The target was a bacterial acylphosphatase.

Target sequence: MTDRTARRLRIHGRVQGVWFRAWTLETAQALGLDGWVRNRTDGTVEALAVGTPDDIEKLIAACHEGPPAAKVVRIEVEEAKGIVPRGFTKKPTV

Starting nanobody (both chains numbered sequentially): DVQLVESGGGLVQAGGSLRLSCAASGFTLGDYAAYWGRQAPGKGREWVSGISQDGGILYYASSVKGRFTISRDNAKNTLYLQMNNLKPEDTALYYCATAERLIPRSDDDFKYWGQGTQVTVSS

Predicted starting complex, target first:
């Protein structure tokens, strides 16, 4: 029926304390993606995105641009597995 | 003539390192996202790592994350793969290819293909 897939993102740069998670959440919800976003204690932002490859690519491009205060240096993308609840949420920092 | 030519393969002991190069000629590599794939004998092909045109978005298969590093030097028209902590299961023909999109859906999204360089990891 669909080409639903999952990708894990690790976003590097000046990405914490700049509204990045809120930006990601709003964008992912608008794209209809399921998953989550969280800060990591190493200063990165981590996200899991589940949906079509096209919609995930749109999220990645949006995150690479980021909110005005962010400075994204690179995004690492990985194949992911797992079942997530419907909807896109913020998760606690780990 | 349009070519992608891989080099840097060879025989290496487990735990060792190799650096692969993929030199492009006849076109501008920087116009494309680029990928390293591999094929072990008797197994299907696997995309190992990818990189966007400007180098800002990186892909790694889970089997190589933390051990392999993709990079590109667009001024030299060359793609690289640094492979560390090599394991026997990394033994394969490694090849590079160029794509017009970041997340290819099939081989049809790839435009130029190299012929490959053999990497053999002994235990």
């Amino acid at each position: 029926m669909t080409d639903r897939t999952a990708r894990r993102l690790r976003i590097h740069g000046r990405v914490q304390g700049v509204w990045f998670r809120a930006w990601t959440l709003e964008t992912a919800q608008a794209l209809g993606l399921d998953g989550w976003v969280r800060n990591r204690t190493d200063g990165t932002v981590e996200a899991l995105a589940v949906g079509t490859p096209d919609d995930i690519e749109k999220l990645i491009a949006a995150c690479h641009e980021g909110p005005p205060a962010a400075k994204v240096v690179r995004i690492e993308v990985e194949e992911a597995k797992g079942i997530v609840p419907r909807g896109f949420t913020k998760k606690p920092t780990v | 003539d349009v070519q992608l030519v891989e080099s840097g393969g060879g025989l290496v002991q487990a735990g060792g390192s190799l650096r692969l190069s993929c030199a492009a000629s006849g076109f501008t590599l920087g116009d494309y996202a680029a990928y390293w794939g591999r094929q072990a004998p008797g197994k299907g092909r696997e995309w190992v790592s990818g990189i966007s045109q400007d180098g800002g978005i990186l892909y790694y298969a889970s089997s190589v994350k933390g051990r392999f590093t993709i990079s590109r030097d667009n001024a030299k028209n060359t793609l690289y793969l640094q492979m560390n902590n090599l394991k026997p299961e990394d033994t394969a023909l490694y090849y590079c290819a160029t794509a017009e999109r970041l997340i290819p859906r099939s081989d049809d999204d790839f435009k130029y293909w190299g012929q490959g360089t053999q990497v053999t990891v002994s235990s």

All structures and effects on binding described here came from computational prediction, not from laboratory measurement.

## Mutant 1: I103->D

The predicted effect of I103->D on binding was strongly unfavorable relative to the starting design, the initial baseline. In the binder's CDR3, I103 had rested against I56 and E57 on a target helix. With aspartate, the nanobody could not be placed reliably. The change probably removed useful nonpolar contact while bringing a negative charge beside target E57.

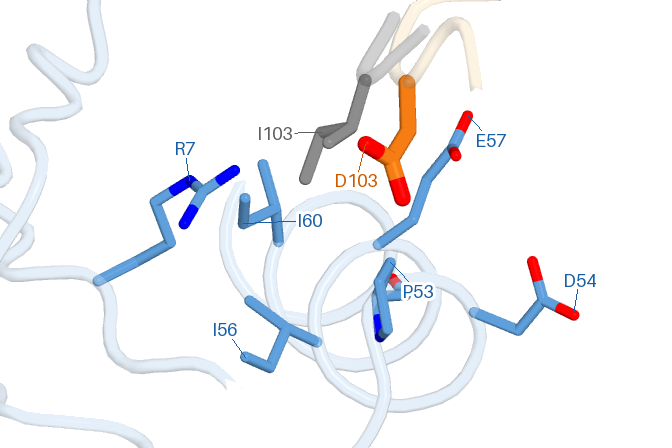
I103->D overlaid on the baseline pose, with the old side chain gray, the new one orange, and target residues including I56, E57 and I60 blue. Only one of the repeated predictions is pictured each time, with dashes for its possible hydrogen bonds; the discussion ignores those that don't recur across predictions.

## Mutant 2: G56->L/I57->L

Given G56->L/I57->L, the mutant was expected to fall far short of the baseline in binding. In CDR2, G56 had formed a backbone hydrogen bond with target I75, while I57 lay against target I60 and H64. No dependable pose emerged. Leucine might have crowded the glycine's site or fitted the helix less well than isoleucine, but the pair could not be disentangled.

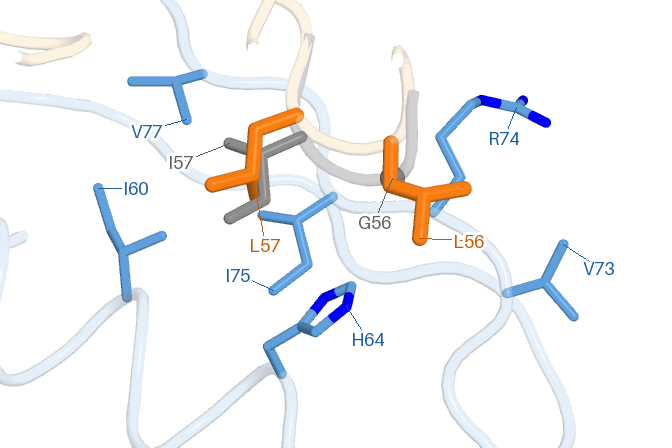
G56->L/I57->L near target I60, H64 and I75.

## Mutant 3: I57->L/L102->K

The modelled interaction of the I57->L/L102->K mutant lost much of the baseline's strength. Both original side chains had touched target I60, and L102 also met target E57, hydrogen bonding to it through its own backbone. The new pose was uncertain. Although lysine could in principle pair with that glutamate, disturbing two nonpolar contacts may have mattered more.

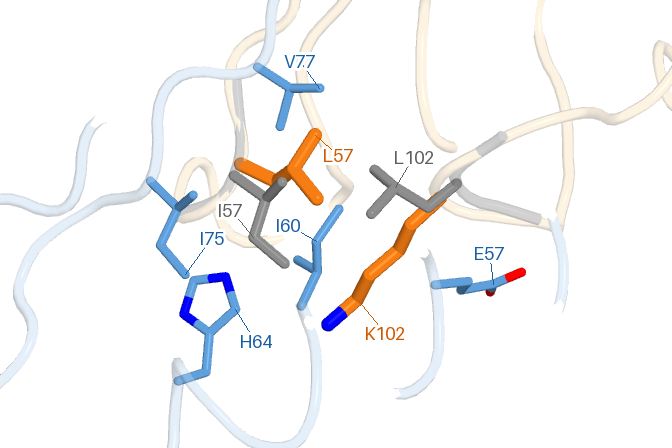
I57->L/L102->K beside target E57, I60 and H64.

## Mutant 4: R105->K

For R105->K, the model indicated essentially unaltered binding. The CDR3 arginine had formed salt bridges with target D3 and D54, and lysine kept the one to D54. Retaining a positive charge seemed sufficient here, but with no gain the baseline kept its arginine.

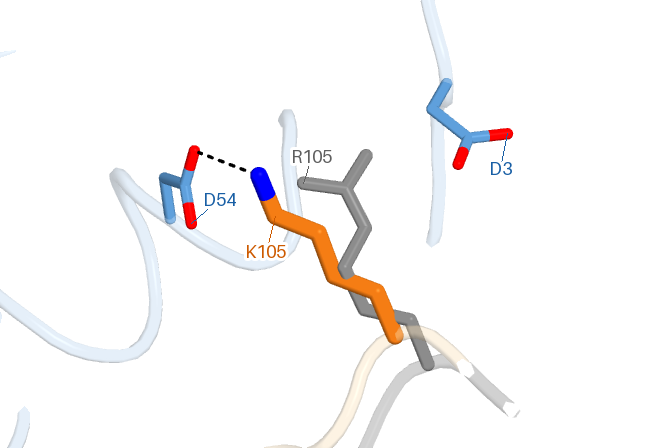
R105->K with target D3 and D54.

## Mutant 5: P104->I

P104->I was predicted to have an unfavorable effect on binding. The proline had made no consistent contact with the target, and the mutant had no reliable pose, so contacts did not explain the loss. Because proline restricts the backbone, it may have held its CDR3 neighbors in position.

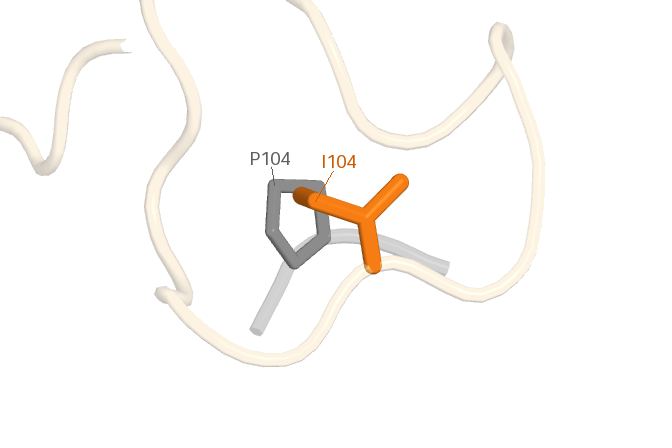
P104->I, with no target residue near enough to show.

## Mutant 6: R101->Y/R105->H

With R101->Y/R105->H, the nanobody was expected to bind far less well than the baseline. Binder R101 had formed salt bridges with target D54 and E57, and R105 with target D3 and D54. The mutant found no convincing placement. Tyrosine is neutral and histidine mostly so, which suggested that this acidic patch needed a positive partner.

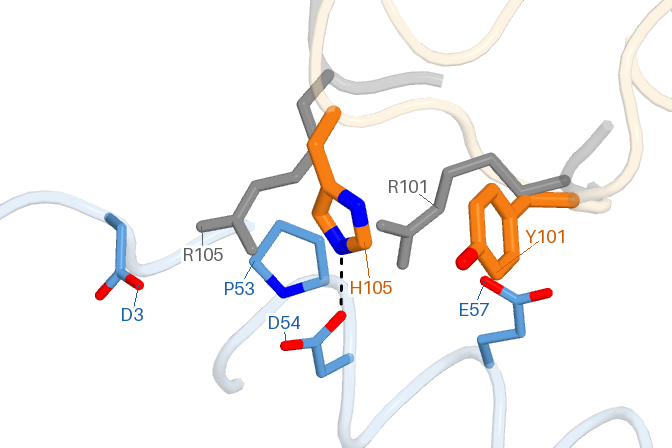
R101->Y/R105->H near target D3, D54 and E57.

## Mutant 7: G56->D

The computed interaction of the G56->D mutant was much weaker than the baseline's. The glycine's backbone bond to target I75 could no longer be assessed, since the pose was uncertain. A position so close to the target strand may leave little room for a side chain, or require a backbone shape that glycine adopts most easily.

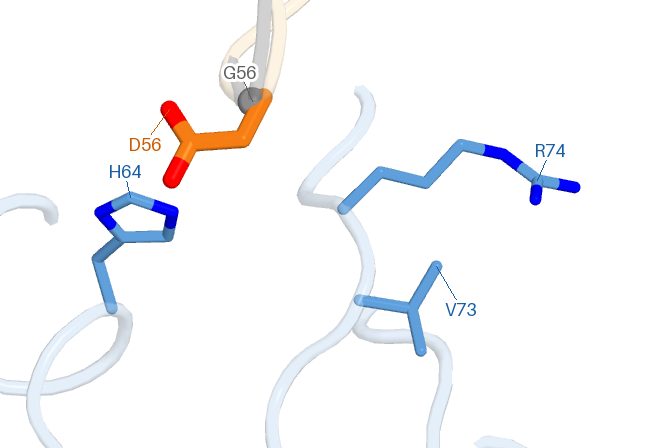
G56->D superimposed on the baseline pose, near target H64, V73 and R74.

## Mutant 8: I57->W

Modelling I57->W gave severely impaired binding. Isoleucine had fitted against target I60 and H64, whereas tryptophan yielded no trustworthy arrangement. Both are hydrophobic, so the likely problem was the size and shape of the large, rigid ring.

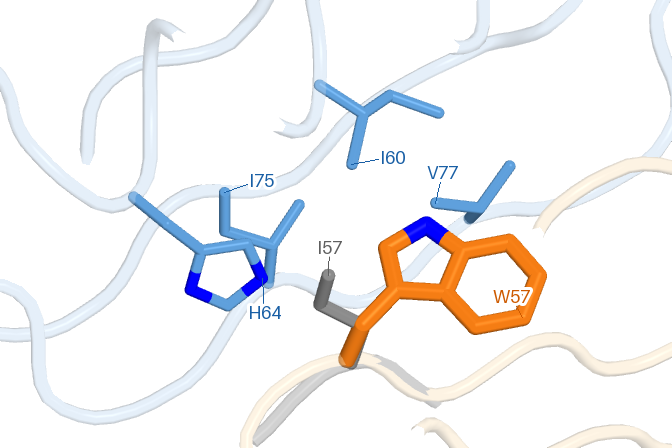
I57->W among target I60, H64, I75 and V77.

## Mutant 9: L58->M/I103->R

The computed effect of L58->M/I103->R on binding was highly unfavorable. Binder L58 had paired its backbone with target I75 and V77, and I103 had leaned on target I56 and E57. The mutant's placement was unresolved. Arginine may have suited that partly nonpolar site poorly despite the nearby glutamate, though methionine could also have been responsible.

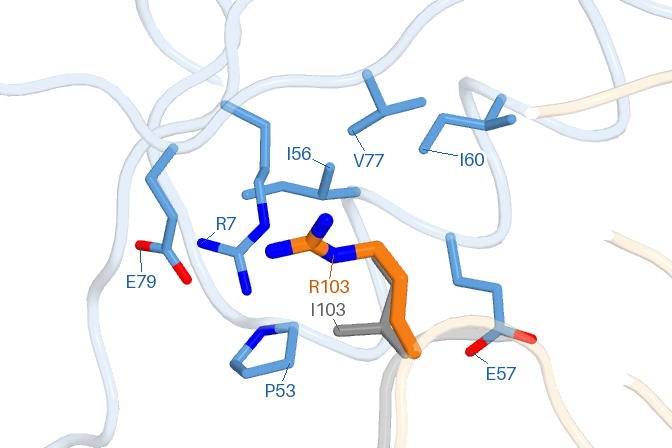
I103->R laid onto the baseline pose, near target R7, I56 and E57.

## Mutant 10: L102->H

Given L102->H, binding was expected to fall short of the baseline. Leucine had covered target E57 and I60, with a backbone hydrogen bond to the former, but histidine left the pose in doubt. A polar ring was probably a poorer partner for the hydrocarbon surface of target I60.

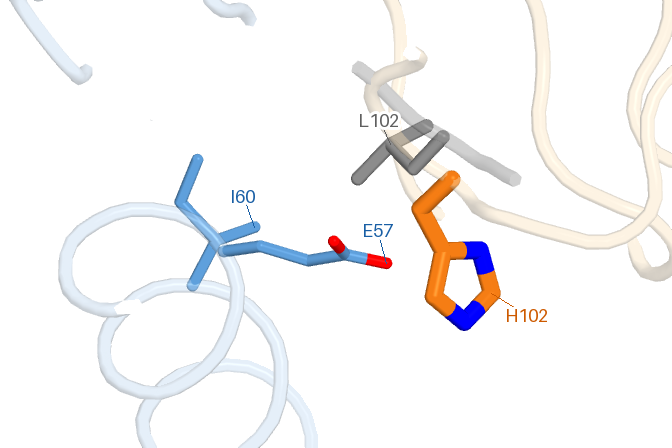
L102->H beside target E57 and I60.

## Mutant 11: I57->K/R105->N

The predicted interaction of the I57->K/R105->N mutant weakened sharply against the baseline. Lysine put a charge where isoleucine had met target I60 and H64, and asparagine removed the charge that had paired with target D3 and D54. No credible complex formed in the model, and either change could have contributed.

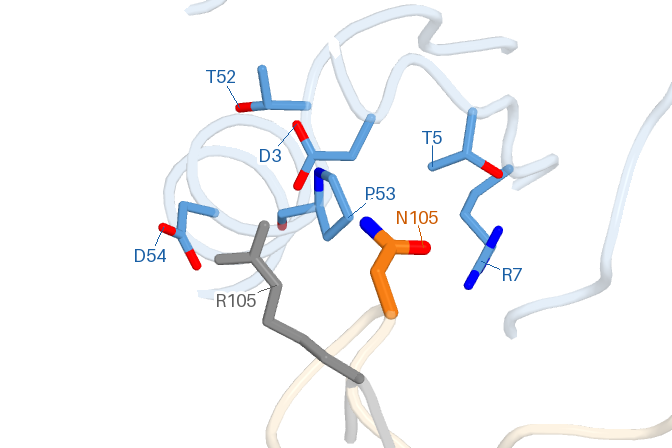
R105->N overlaid on the baseline pose, near target D3, P53 and D54.

## Mutant 12: Y59->V/I103->L

For Y59->V/I103->L, the model indicated improved binding. Binder Y59 had lain against target E78 and E79, while the smaller valine only grazed target V77. Leucine at 103 kept the contact with target E57, though not the one with I56, and stayed nonpolar, unlike the aspartate and arginine tried earlier. These sparser contacts did not explain the gain, and neither change could be credited alone. Both were carried into the new baseline.

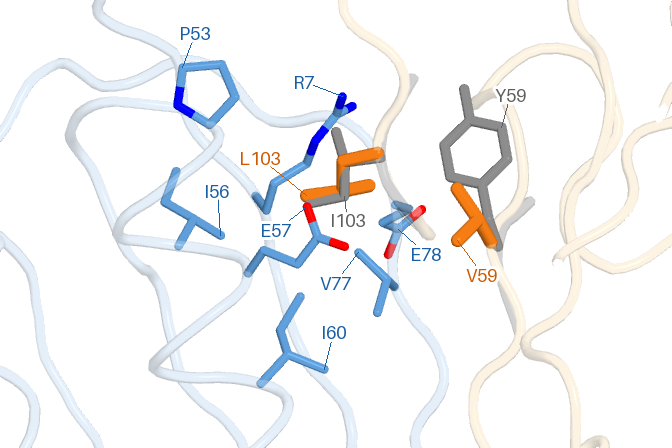
Y59->V/I103->L with target I56, E57, V77 and E78.

## Mutant 13: L58->H

L58->H had a strongly unfavorable predicted effect on binding relative to the new baseline. Histidine preserved leucine's backbone hydrogen bonds to target I75 and V77 and even added contact with target R74. The contacts therefore left the loss unexplained, a reminder that touching more of the target need not help.

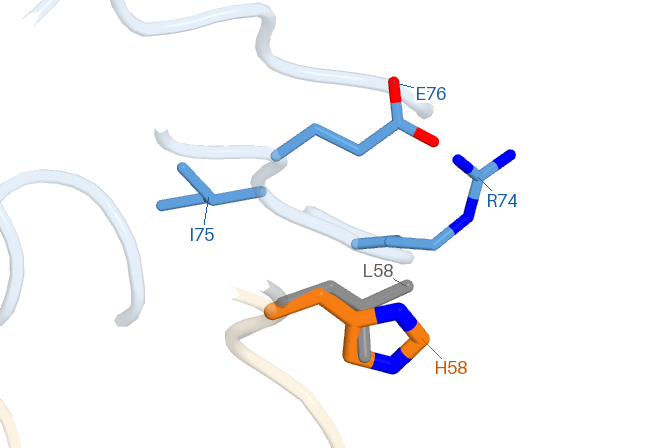
L58->H alongside target R74, I75 and E76.

## Mutant 14: E100->K/L103->I

With E100->K/L103->I, the mutant was expected to trail the baseline in binding. Neither residue at binder position 100 engaged the target steadily. The restored isoleucine only brushed target R7, P53 and E57, where leucine had sat firmly against E57, although binder S62 gained contact with target E78. This was consistent with a preference for leucine at 103, but the charge reversal could also have caused the loss.

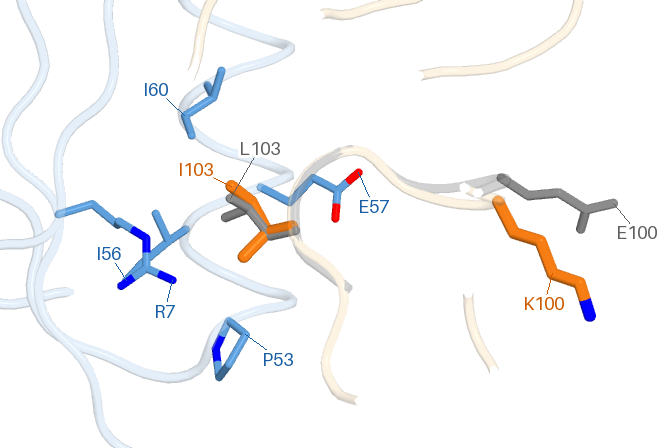
E100->K/L103->I, shown with target R7, P53 and E57.

## Mutant 15: A33->V

The modelled interaction of the A33->V mutant gained strength over the baseline. Neither alanine nor valine at this CDR1 position made lasting contact with the target, but binder R105 newly rested against target P53. The larger side chain may have acted indirectly by supporting CDR3. V33 joined V59 and L103 in the baseline.

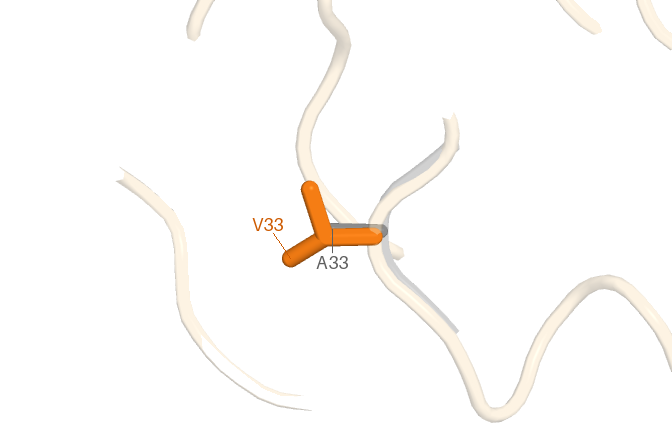
A33->V, with no target residue close enough to draw.

## Mutant 16: D54->N/L58->V

Modelling D54->N/L58->V gave greatly impaired binding. The binder's own D54 had only skimmed target H64, while L58 bonded through its backbone to target I75 and V77 and lay against E76. The mutant could not be positioned with confidence. Shorter, beta-branched valine may have disturbed the fit along the strand, but an effect of asparagine could not be excluded.

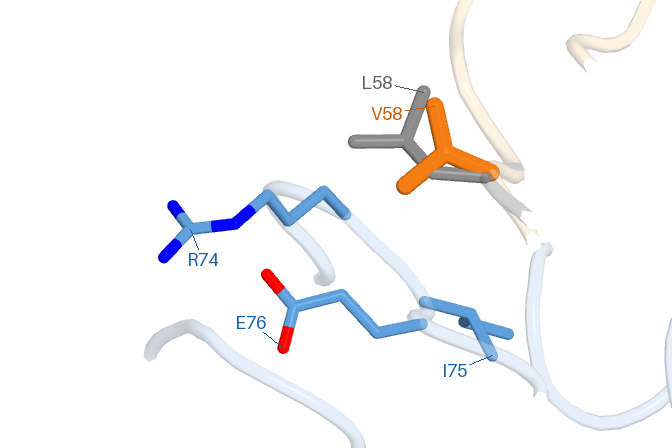
L58->V superimposed on the baseline pose, beside target R74, I75 and E76.

## Mutant 17: R101->Y/R105->L

The predicted effect of R101->Y/R105->L on binding was unfavorable. Tyrosine replaced the salt bridges to target D54 and E57 with a glancing contact on E57. Leucine stayed against target P53 but lost both the packing and the salt bridge with target D3. As in mutant 6, losing positive charge opposite the acidic patch was the likely cause.

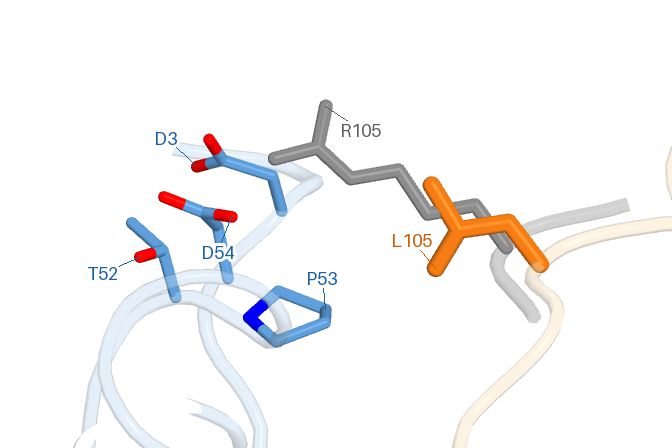
R105->L near target D3, P53 and D54.

## What the predictions favored

The best design was mutant 15, carrying A33->V/Y59->V/I103->L. It was predicted to bind far better than the starting nanobody, with moderate confidence in the modelled interface.

Final sequence: DVQLVESGGGLVQAGGSLRLSCAASGFTLGDYVAYWGRQAPGKGREWVSGISQDGGILVYASSVKGRFTISRDNAKNTLYLQMNNLKPEDTALYYCATAERLLPRSDDDFKYWGQGTQVTVSS

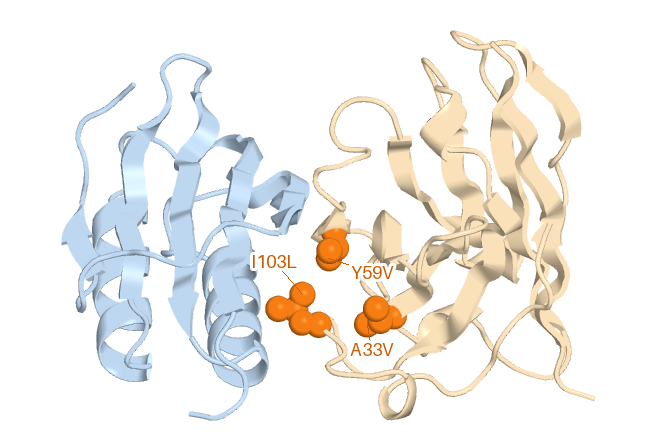
The final complex, with the target pale blue, the binder pale orange and the side chains of A33->V/Y59->V/I103->L as orange spheres.

The predictions favored a binder that paired backbones with a target strand, with G56, L58 and Y60 hydrogen bonding to target I75 and V77. Glycine at binder position 56 and leucine at 58 were best left alone, since every mutant altering either fared far worse. Nearby, binder V59 met target V77, and S62 and K65 met target E78.

Against the target helix bearing I56, E57, I60 and H64, the model preferred medium-sized aliphatic side chains: the binder's I57, L102 and L103. Opposite target D3, D54 and E57, it preferred positive charge at binder positions 101 and 105, with lysine about as good as arginine at 105. Away from direct contact, it favored the binder's V33 and P104, possibly as loop supports.

The changes to avoid, according to these predictions, were a bulky ring at binder position 57, charged or polar residues at 57, 102 and 103, and removal of both positive charges at 101 and 105, although some of that evidence came only from paired changes.